Mutating a minibinder against a magnesium-dependent phosphatase 1-like protein

The target is magnesium-dependent phosphatase 1-like from Protostomia, possibly a single domain: FDSSDGKVFDRSGHKIKFYPDVPKILERLTNEGIPMGVASRTACPPYARQLLKMLDWEKYFSYQEIYPGSKLTHFERFQEKSGIPYSQMLFFDDEHRNIYEISKLGVTSIFVSKGLTKKALEEGFQQFEREHS

The starting design is a 94-residue minibinder: SPRPRYTVIDMPFPGEEDFMPPEEREKRALLKEALIPAKAREERLLARVKEAKAAGLSAEEADRRIEEVLAAYQAEKEAAKRRIEEEVRRRRGQ

A model of the two together, with the target as the first chain:
């Protein structure tokens, strides 16, 4: 598959959509040496894993936590597996409940209404700096 | 400058539903449409709490109001899920 310009297609022949800034953001974080995780509360984990595979994005994520339930569980697993404290994590999510709950762990948490954009990433780094200055 | 040692991003991305069976995709689309007003109300109410906090509302009272707003949205979402499940079941002639 060629995922440039969003030309990945599902089994029905429909183009797979993704947030346009994400490929460059994944490359940037990789080049800066910041490991990444993906968290999903999907009721259909196999579909989410298939999407990552078809987009060729599996290689970017050191840990994938993809299953229903509170993201508190997802983050407990990220900390357990990575050994990285919550205060050293940055999180982007499009649901206010998740931002509220995860920020109480001490994770710098950024609400994104239109997905992970370059602007949102910059705001996340700026907020992380403010919380640790 | 401090910088994070780990970054976590949310799924689903747009496009995840394209891999779902037709019935599940229909239910998700119906739910998304049904929740448009509730999601807009959640956003407005959270913005009002943020404004009140900037104007001097205590952190404890802000948290309590945030919890109420989030709980109300979740309750409306669960109710919409039940209605959609019932509607889809009726279409199948049950």
């Amino acid at each position: 598959f060629d995922s440039s310009d969003g030309k990945v297609f599902d089994r029905s022949g429909h183009k797979i959509k993704f947030y346009p800034d994400v490929p460059k953001i994944l490359e940037r974080l990789t080049n800066e040496g910041i490991p990444m995780g993906v968290a999903s509360r999907t009721a259909c984990p196999p579909y989410a894993r298939q999407l990552l595979k078809m987009l060729d994005w599996e290689k970017y994520f050191s840990y994938q936590e993809i299953y229903p339930g509170s993201k508190l569980t997802h983050f407990e697993r990220f900390q357990e597996k990575s050994g990285i404290p919550y205060s050293q994590m940055l999180f982007f999510d499009d649901e206010h409940r998740n931002i509220y709950e995860i920020s109480k762990l001490g994770v710098t948490s950024i609400f994104v209404s239109k997905g992970l954009t370059k602007k949102a990433l910059e705001e996340g780094f700026q907020q992380f700096e403010r919380e640790h200055s | 400058s401090p910088r994070p040692r780990y970054t976590v991003i949310d799924m689903p991305f747009p496009g995840e539903e394209d891999f779902m069976p037709p019935e599940e995709r229909e239910k998700r689309a119906l739910l998304k449409e049904a929740l448009i007003p509730a999601k807009a109300r959640e956003e407005r109410l959270l913005a009002r709490v943020k404004e009140a906090k900037a104007a001097g509302l205590s952190a404890e009272e802000a948290d309590r109001r945030i919890e109420e707003v989030l709980a109300a949205y979740q309750a409306e979402k669960e109710a919409a899920k039940r209605r959609i499940e019932e509607e889809v079941r009726r279409r199948r002639g049950q």

Binder residues 6 to 10 form a strand that pairs with target strands around Gly37 and Phe92. The following loop and first helix lie by target Tyr19, Tyr47 and Leu51, while the second and third helices meet target His96, Arg97 and Tyr100.

All structures and binding changes here are computed predictions, not experimental observations. Each variant mutates the running best, initially the starting binder, and its mutations carry forward only where stated.

What does p.Asp10Val/p.Glu16Ser do in the strand and first helix?

Result: Predicted binding is far weaker. Binder Asp10 originally forms a salt bridge with target Lys71, and Glu16 a hydrogen bond with target Thr42. Valine may suit that charged pocket poorly, but the variant cannot be placed reliably, so its contacts are unknown.

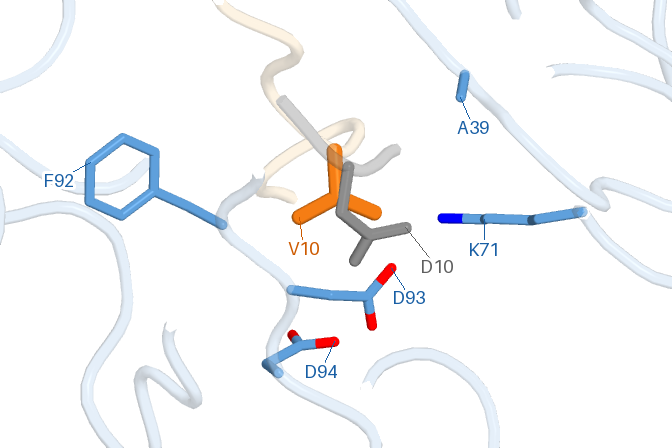
The p.Asp10Val site near target Lys71, Asp93 and Asp94, with the old side chain gray, the new one orange and target residues blue. Dashes in these pictures mark polar contacts in a single prediction; the text counts only contacts that most of the models share.

How does the strand take p.Tyr6Leu/p.Thr7Leu?

Result: Predicted binding is about the same. Binder Leu6 loses tyrosine's side-chain hydrogen bonds but still rests against target Tyr63, Phe78 and Met89. Binder Leu7 adds target Leu90 and Phe125, and both positions keep their backbone pairing.

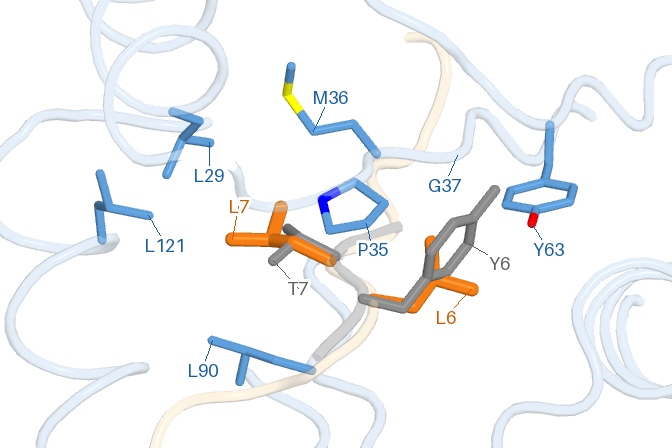
The p.Tyr6Leu/p.Thr7Leu sites near target Leu29, Tyr63 and Leu90.

What about p.Arg3Tyr/p.Tyr6Met, in the opening loop and strand?

Result: The pair leaves predicted binding essentially unchanged. Binder position 3 trades a salt bridge with target Glu32 for contact with target Phe125. Binder Met6 keeps several hydrophobic partners, again suggesting that tyrosine's hydroxyl is dispensable.

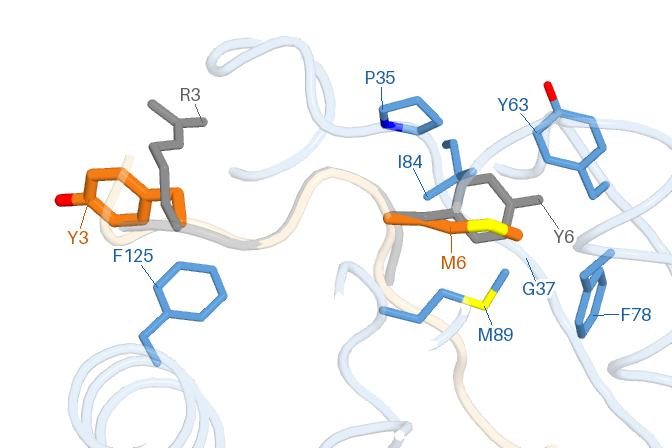
The p.Arg3Tyr/p.Tyr6Met sites with target Tyr63, Phe78 and Phe125.

What comes of p.Glu16Met/p.Glu43Trp in the first two helices?

Result: Predicted binding holds level. Binder Met16 exchanges the hydrogen bond to target Thr42 for contact with target Ala48. Binder Trp43 touches target His96, Phe111 and Ser113 but no longer hydrogen-bonds to the histidine. New packing may offset the lost bonds.

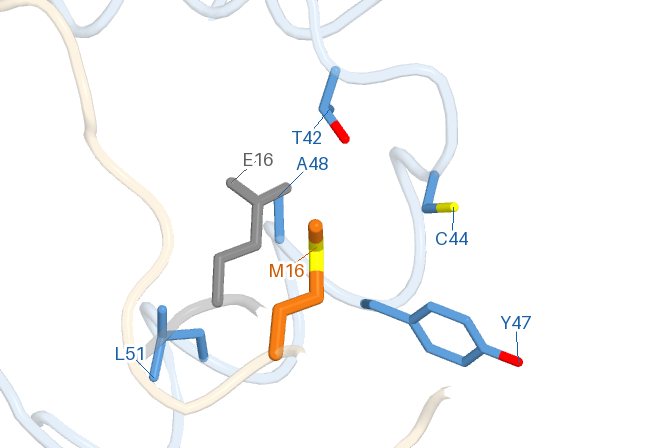
The p.Glu16Met site beside target Thr42 and Ala48.

How does p.Asp10Asn/p.Met11Leu/p.Glu16Met fare, from strand to first helix?

Result: There is little change in predicted binding. Binder Asn10 hydrogen-bonds to target Lys71 and Asp94, removing a negative charge beside two target aspartates. Binder Leu11, however, loses its backbone bonds to target Ala39 and Ser40 and contact with target Leu52, so gains and losses may cancel.

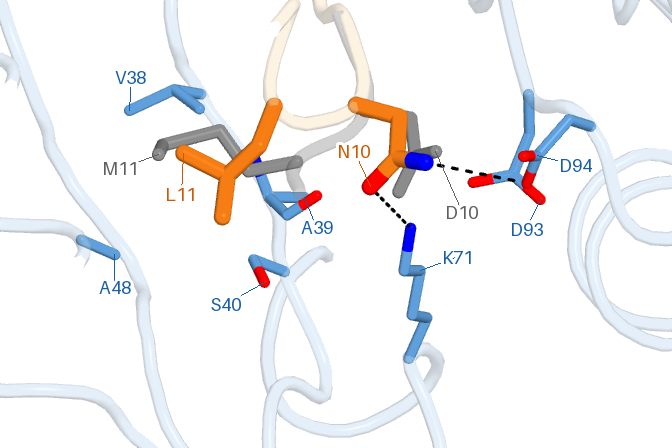
The p.Asp10Asn/p.Met11Leu sites with target Ala39, Lys71 and Asp94.

What does p.Met11Trp/p.Phe13Leu do in the loop after the strand?

Result: Predicted binding stays much the same. Binder Trp11 loses methionine's backbone bonds but lies against target Val38, Ala48, Leu51 and Leu52. Binder Leu13 keeps target Leu51 and Trp57 and adds target Phe18 and Leu55. This surface seems to accept various hydrophobic shapes.

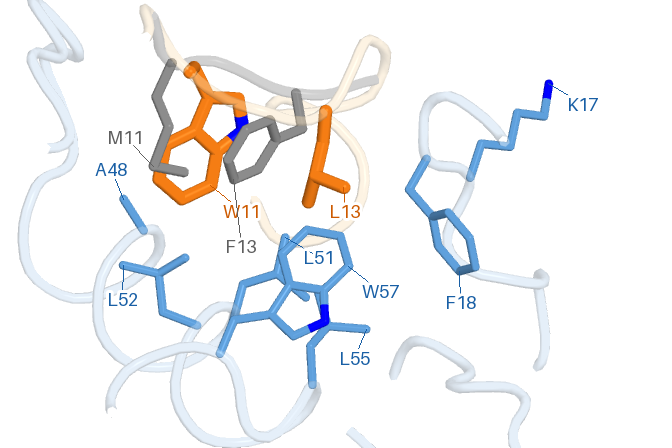
The p.Met11Trp/p.Phe13Leu sites among target Leu51, Leu52 and Trp57.

What happens with p.Glu43Leu/p.Leu70Asp in the second and third helices?

Result: The pair is predicted to weaken binding greatly. Both positions lose target His96, and binder Asp70 also loses target Tyr100, touching only target Arg97. Uncovering those rings probably hurts, though neither mutation is tested alone.

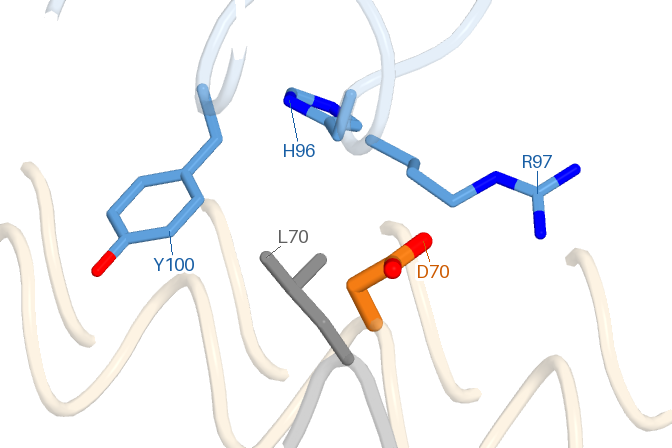
The p.Leu70Asp site facing target His96, Arg97 and Tyr100.

And p.Met11Ser/p.Ile66Leu, in the loop and third helix?

Result: Predicted binding is weaker. Binder Leu66 keeps isoleucine's contact with target Tyr100, but Ser11 gives up target Val38, Ala48 and Leu52 along with its backbone bonds. Since variants with leucine or tryptophan hold level, serine is plausibly too small and polar for this pocket.

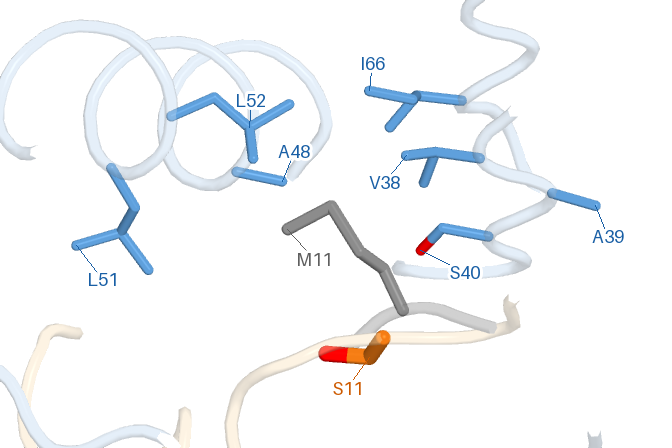
The p.Met11Ser site with target Val38, Ala48 and Leu52.

What follows from the widely spaced p.Pro4Gln/p.Pro14Leu/p.Leu70Met?

Result: Predicted binding is much weaker, and the binder shifts position. Its Gln4 loses proline's seat on target Leu90 and Phe125, Leu14 moves from target Lys17 and Tyr19 toward target Leu51 and Trp57, and Met70 loses target His96. The rigid prolines may help hold the pose, but the effects cannot be separated.

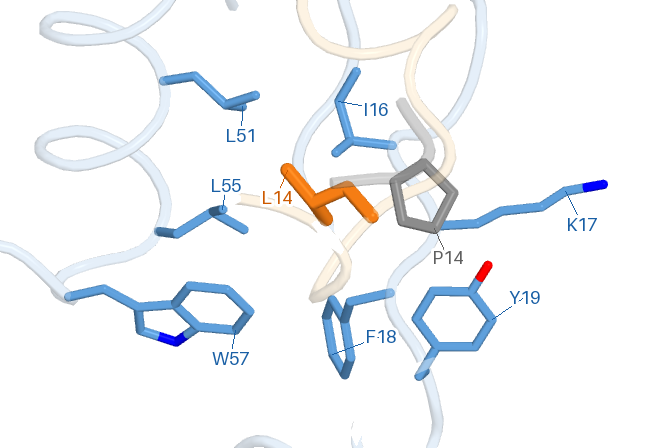
The p.Pro14Leu site near target Phe18, Leu51 and Trp57.

What does p.Gln74Glu do in the third helix?

Result: It is predicted to strengthen binding. Binder Gln74 has no consistent partner, whereas Glu74 lies against target Arg97 and forms a salt bridge with it. That charge pairing is the likely reason, and this variant becomes the running best.

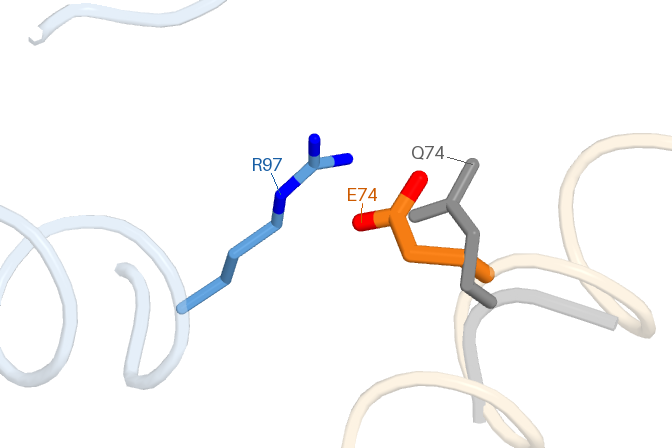
The p.Gln74Glu site beside target Arg97.

How about p.Arg3Glu/p.Gly15Ser/p.Phe19Tyr, in the opening loop and first helix?

Result: Together they are predicted to weaken binding. Charge reversal at binder position 3 removes the salt bridge to target Glu32, and Ser15 loses glycine's backbone bond to target Lys17. Binder Tyr19 only grazes target Tyr47, leaving phenylalanine's patch around target Leu51 and Met54, perhaps because its hydroxyl fits poorly there.

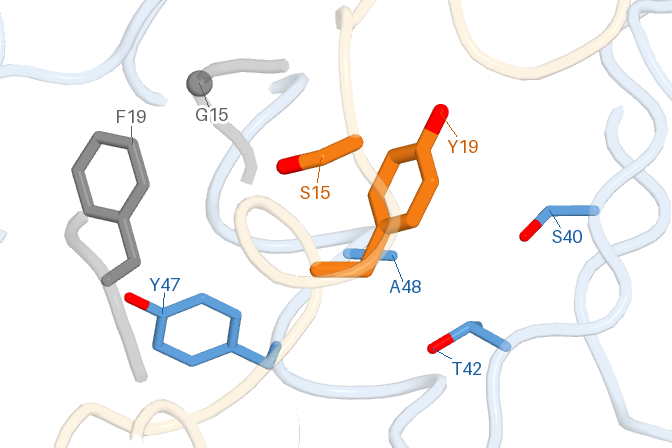
The p.Gly15Ser/p.Phe19Tyr sites near target Thr42 and Tyr47, with the old binder overlaid on the new pose.

What is the effect of the loop mutations p.Arg5Phe/p.Phe13Met?

Result: Predicted binding weakens. Binder Phe5 keeps its backbone bond to target Gln88 but stops packing against it, and Met13 swaps target Trp57 for target Leu52. Binder Tyr6 also loses hydrogen bonds, although earlier variants tolerate that, so the cause is uncertain.

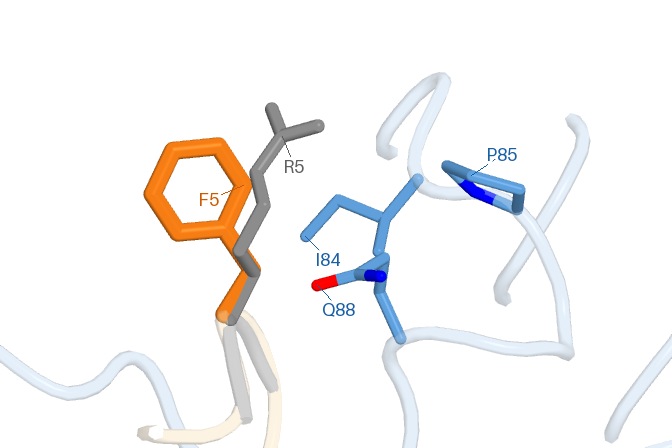
The p.Arg5Phe site by target Ile84, Pro85 and Gln88.

How do the second and third helices take p.Lys39Met/p.Leu46Ile/p.Glu74Lys?

Result: This variant has weaker predicted binding. Binder position 39 has little contact to lose, and Ile46 still meets target His96. Binder Lys74 loses the salt bridge to target Arg97, the likeliest cause given the gain from glutamate alone.

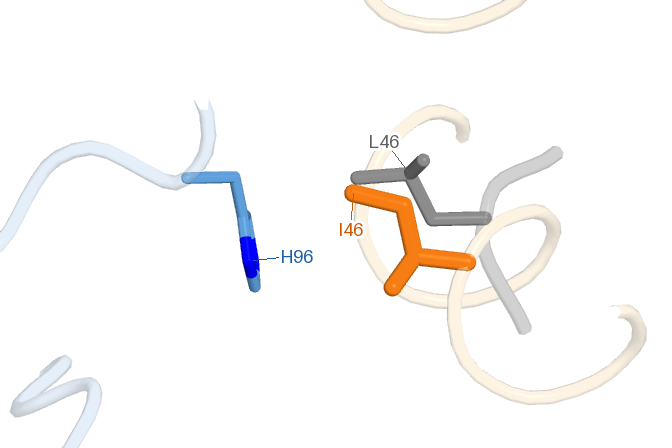
The p.Leu46Ile site against target His96.

What does p.Asp10Asn/p.Phe13Glu do in the strand and following loop?

Result: Predicted binding is stronger, and both mutations join the running best. Binder Asn10 gives up the salt bridge to target Lys71 but replaces repulsion from target Asp94 with a hydrogen bond. Binder Glu13 still touches target Leu51 and Trp57 and adds a hydrogen bond to the backbone of target Tyr19. Asparagine also appears in an earlier, neutral variant, so neither mutation can claim sole credit.

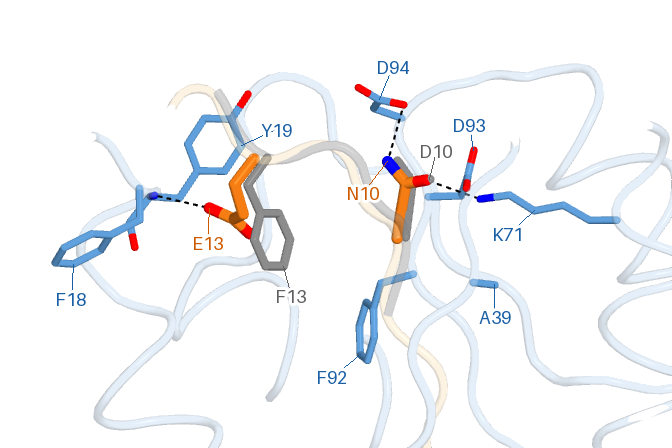
The p.Asp10Asn/p.Phe13Glu sites with target Tyr19, Lys71 and Asp94.

What comes of p.Pro4Asp/p.Val8Ile/p.Glu16His, in and around the strand?

Result: These are predicted to weaken binding sharply. The pose moves, and binder Asp4 and His16 keep no stable contacts. Binder Ile8 loses target Phe75 and Phe91 and a backbone bond to target Phe92. Aspartate probably suits proline's hydrophobic patch poorly, and the larger isoleucine may disturb strand pairing.

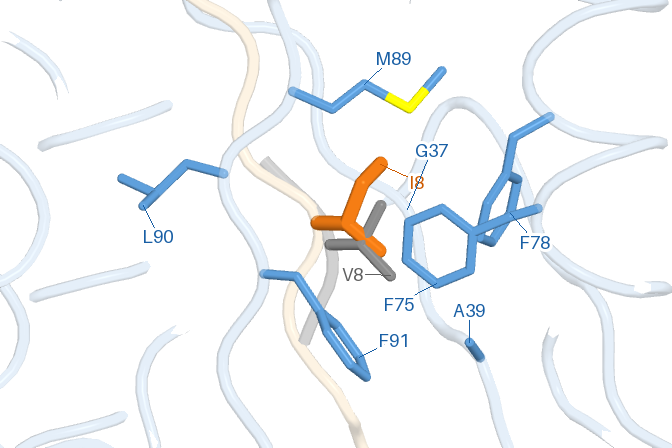
The p.Val8Ile site among target Phe75, Phe78 and Phe91.

How does p.Thr7Val/p.Pro12Asn/p.Phe19Leu fare across the strand, loop and first helix?

Result: The trio is predicted to strengthen binding and is carried forward. Binder Val7 replaces a hydroxyl with a methyl and adds target Leu90. Where proline only brushes target Tyr19, binder Asn12 hydrogen-bonds to target Asp94 and the backbone of target Lys114. Binder Leu19 keeps target Leu51 and Met54 while trading target Tyr47 for target Ile16. Any of the three may contribute.

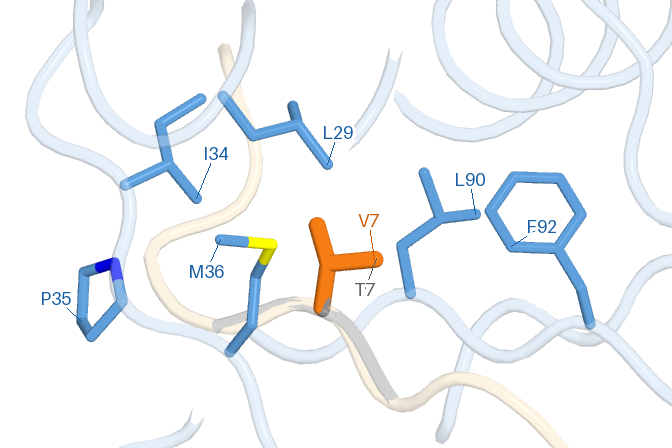
The p.Thr7Val site near target Leu29, Leu90 and Phe92.

The best design overall carries p.Thr7Val/p.Asp10Asn/p.Pro12Asn/p.Phe13Glu/p.Phe19Leu/p.Gln74Glu. Its interface is confidently modelled, and its predicted binding is far stronger than at the start.

Its sequence is: SPRPRYVVINMNEPGEEDLMPPEEREKRALLKEALIPAKAREERLLARVKEAKAAGLSAEEADRRIEEVLAAYEAEKEAAKRRIEEEVRRRRGQ

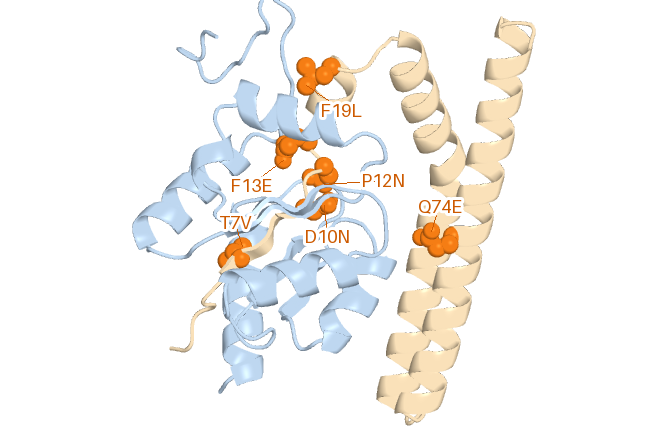
The final complex, with the target pale blue, the binder pale orange and side chains that differ from the start as orange spheres.

For this target, the predictions favor a binder strand paired along both edges, with hydrophobic side chains at positions 6 to 8, a sizeable nonpolar residue at 11, and leucine or phenylalanine at 19. They favor neutral hydrogen-bonding residues at binder positions 10 and 12 beside target Asp94, and a glutamate at 13 that reaches the target backbone, though these gains come only in combinations. On the third helix, they favor binder Leu70 against target His96 and Tyr100 and, most clearly, Glu74 opposite target Arg97.

Predicted binding suffers in variants that replace binder Pro4 with a polar residue, enlarge Val8, put valine at 10, serine at 11 or tyrosine at 19, reverse the charge at 74, or lose contact with target His96. Each comes with other mutations, so these are best treated as cautions.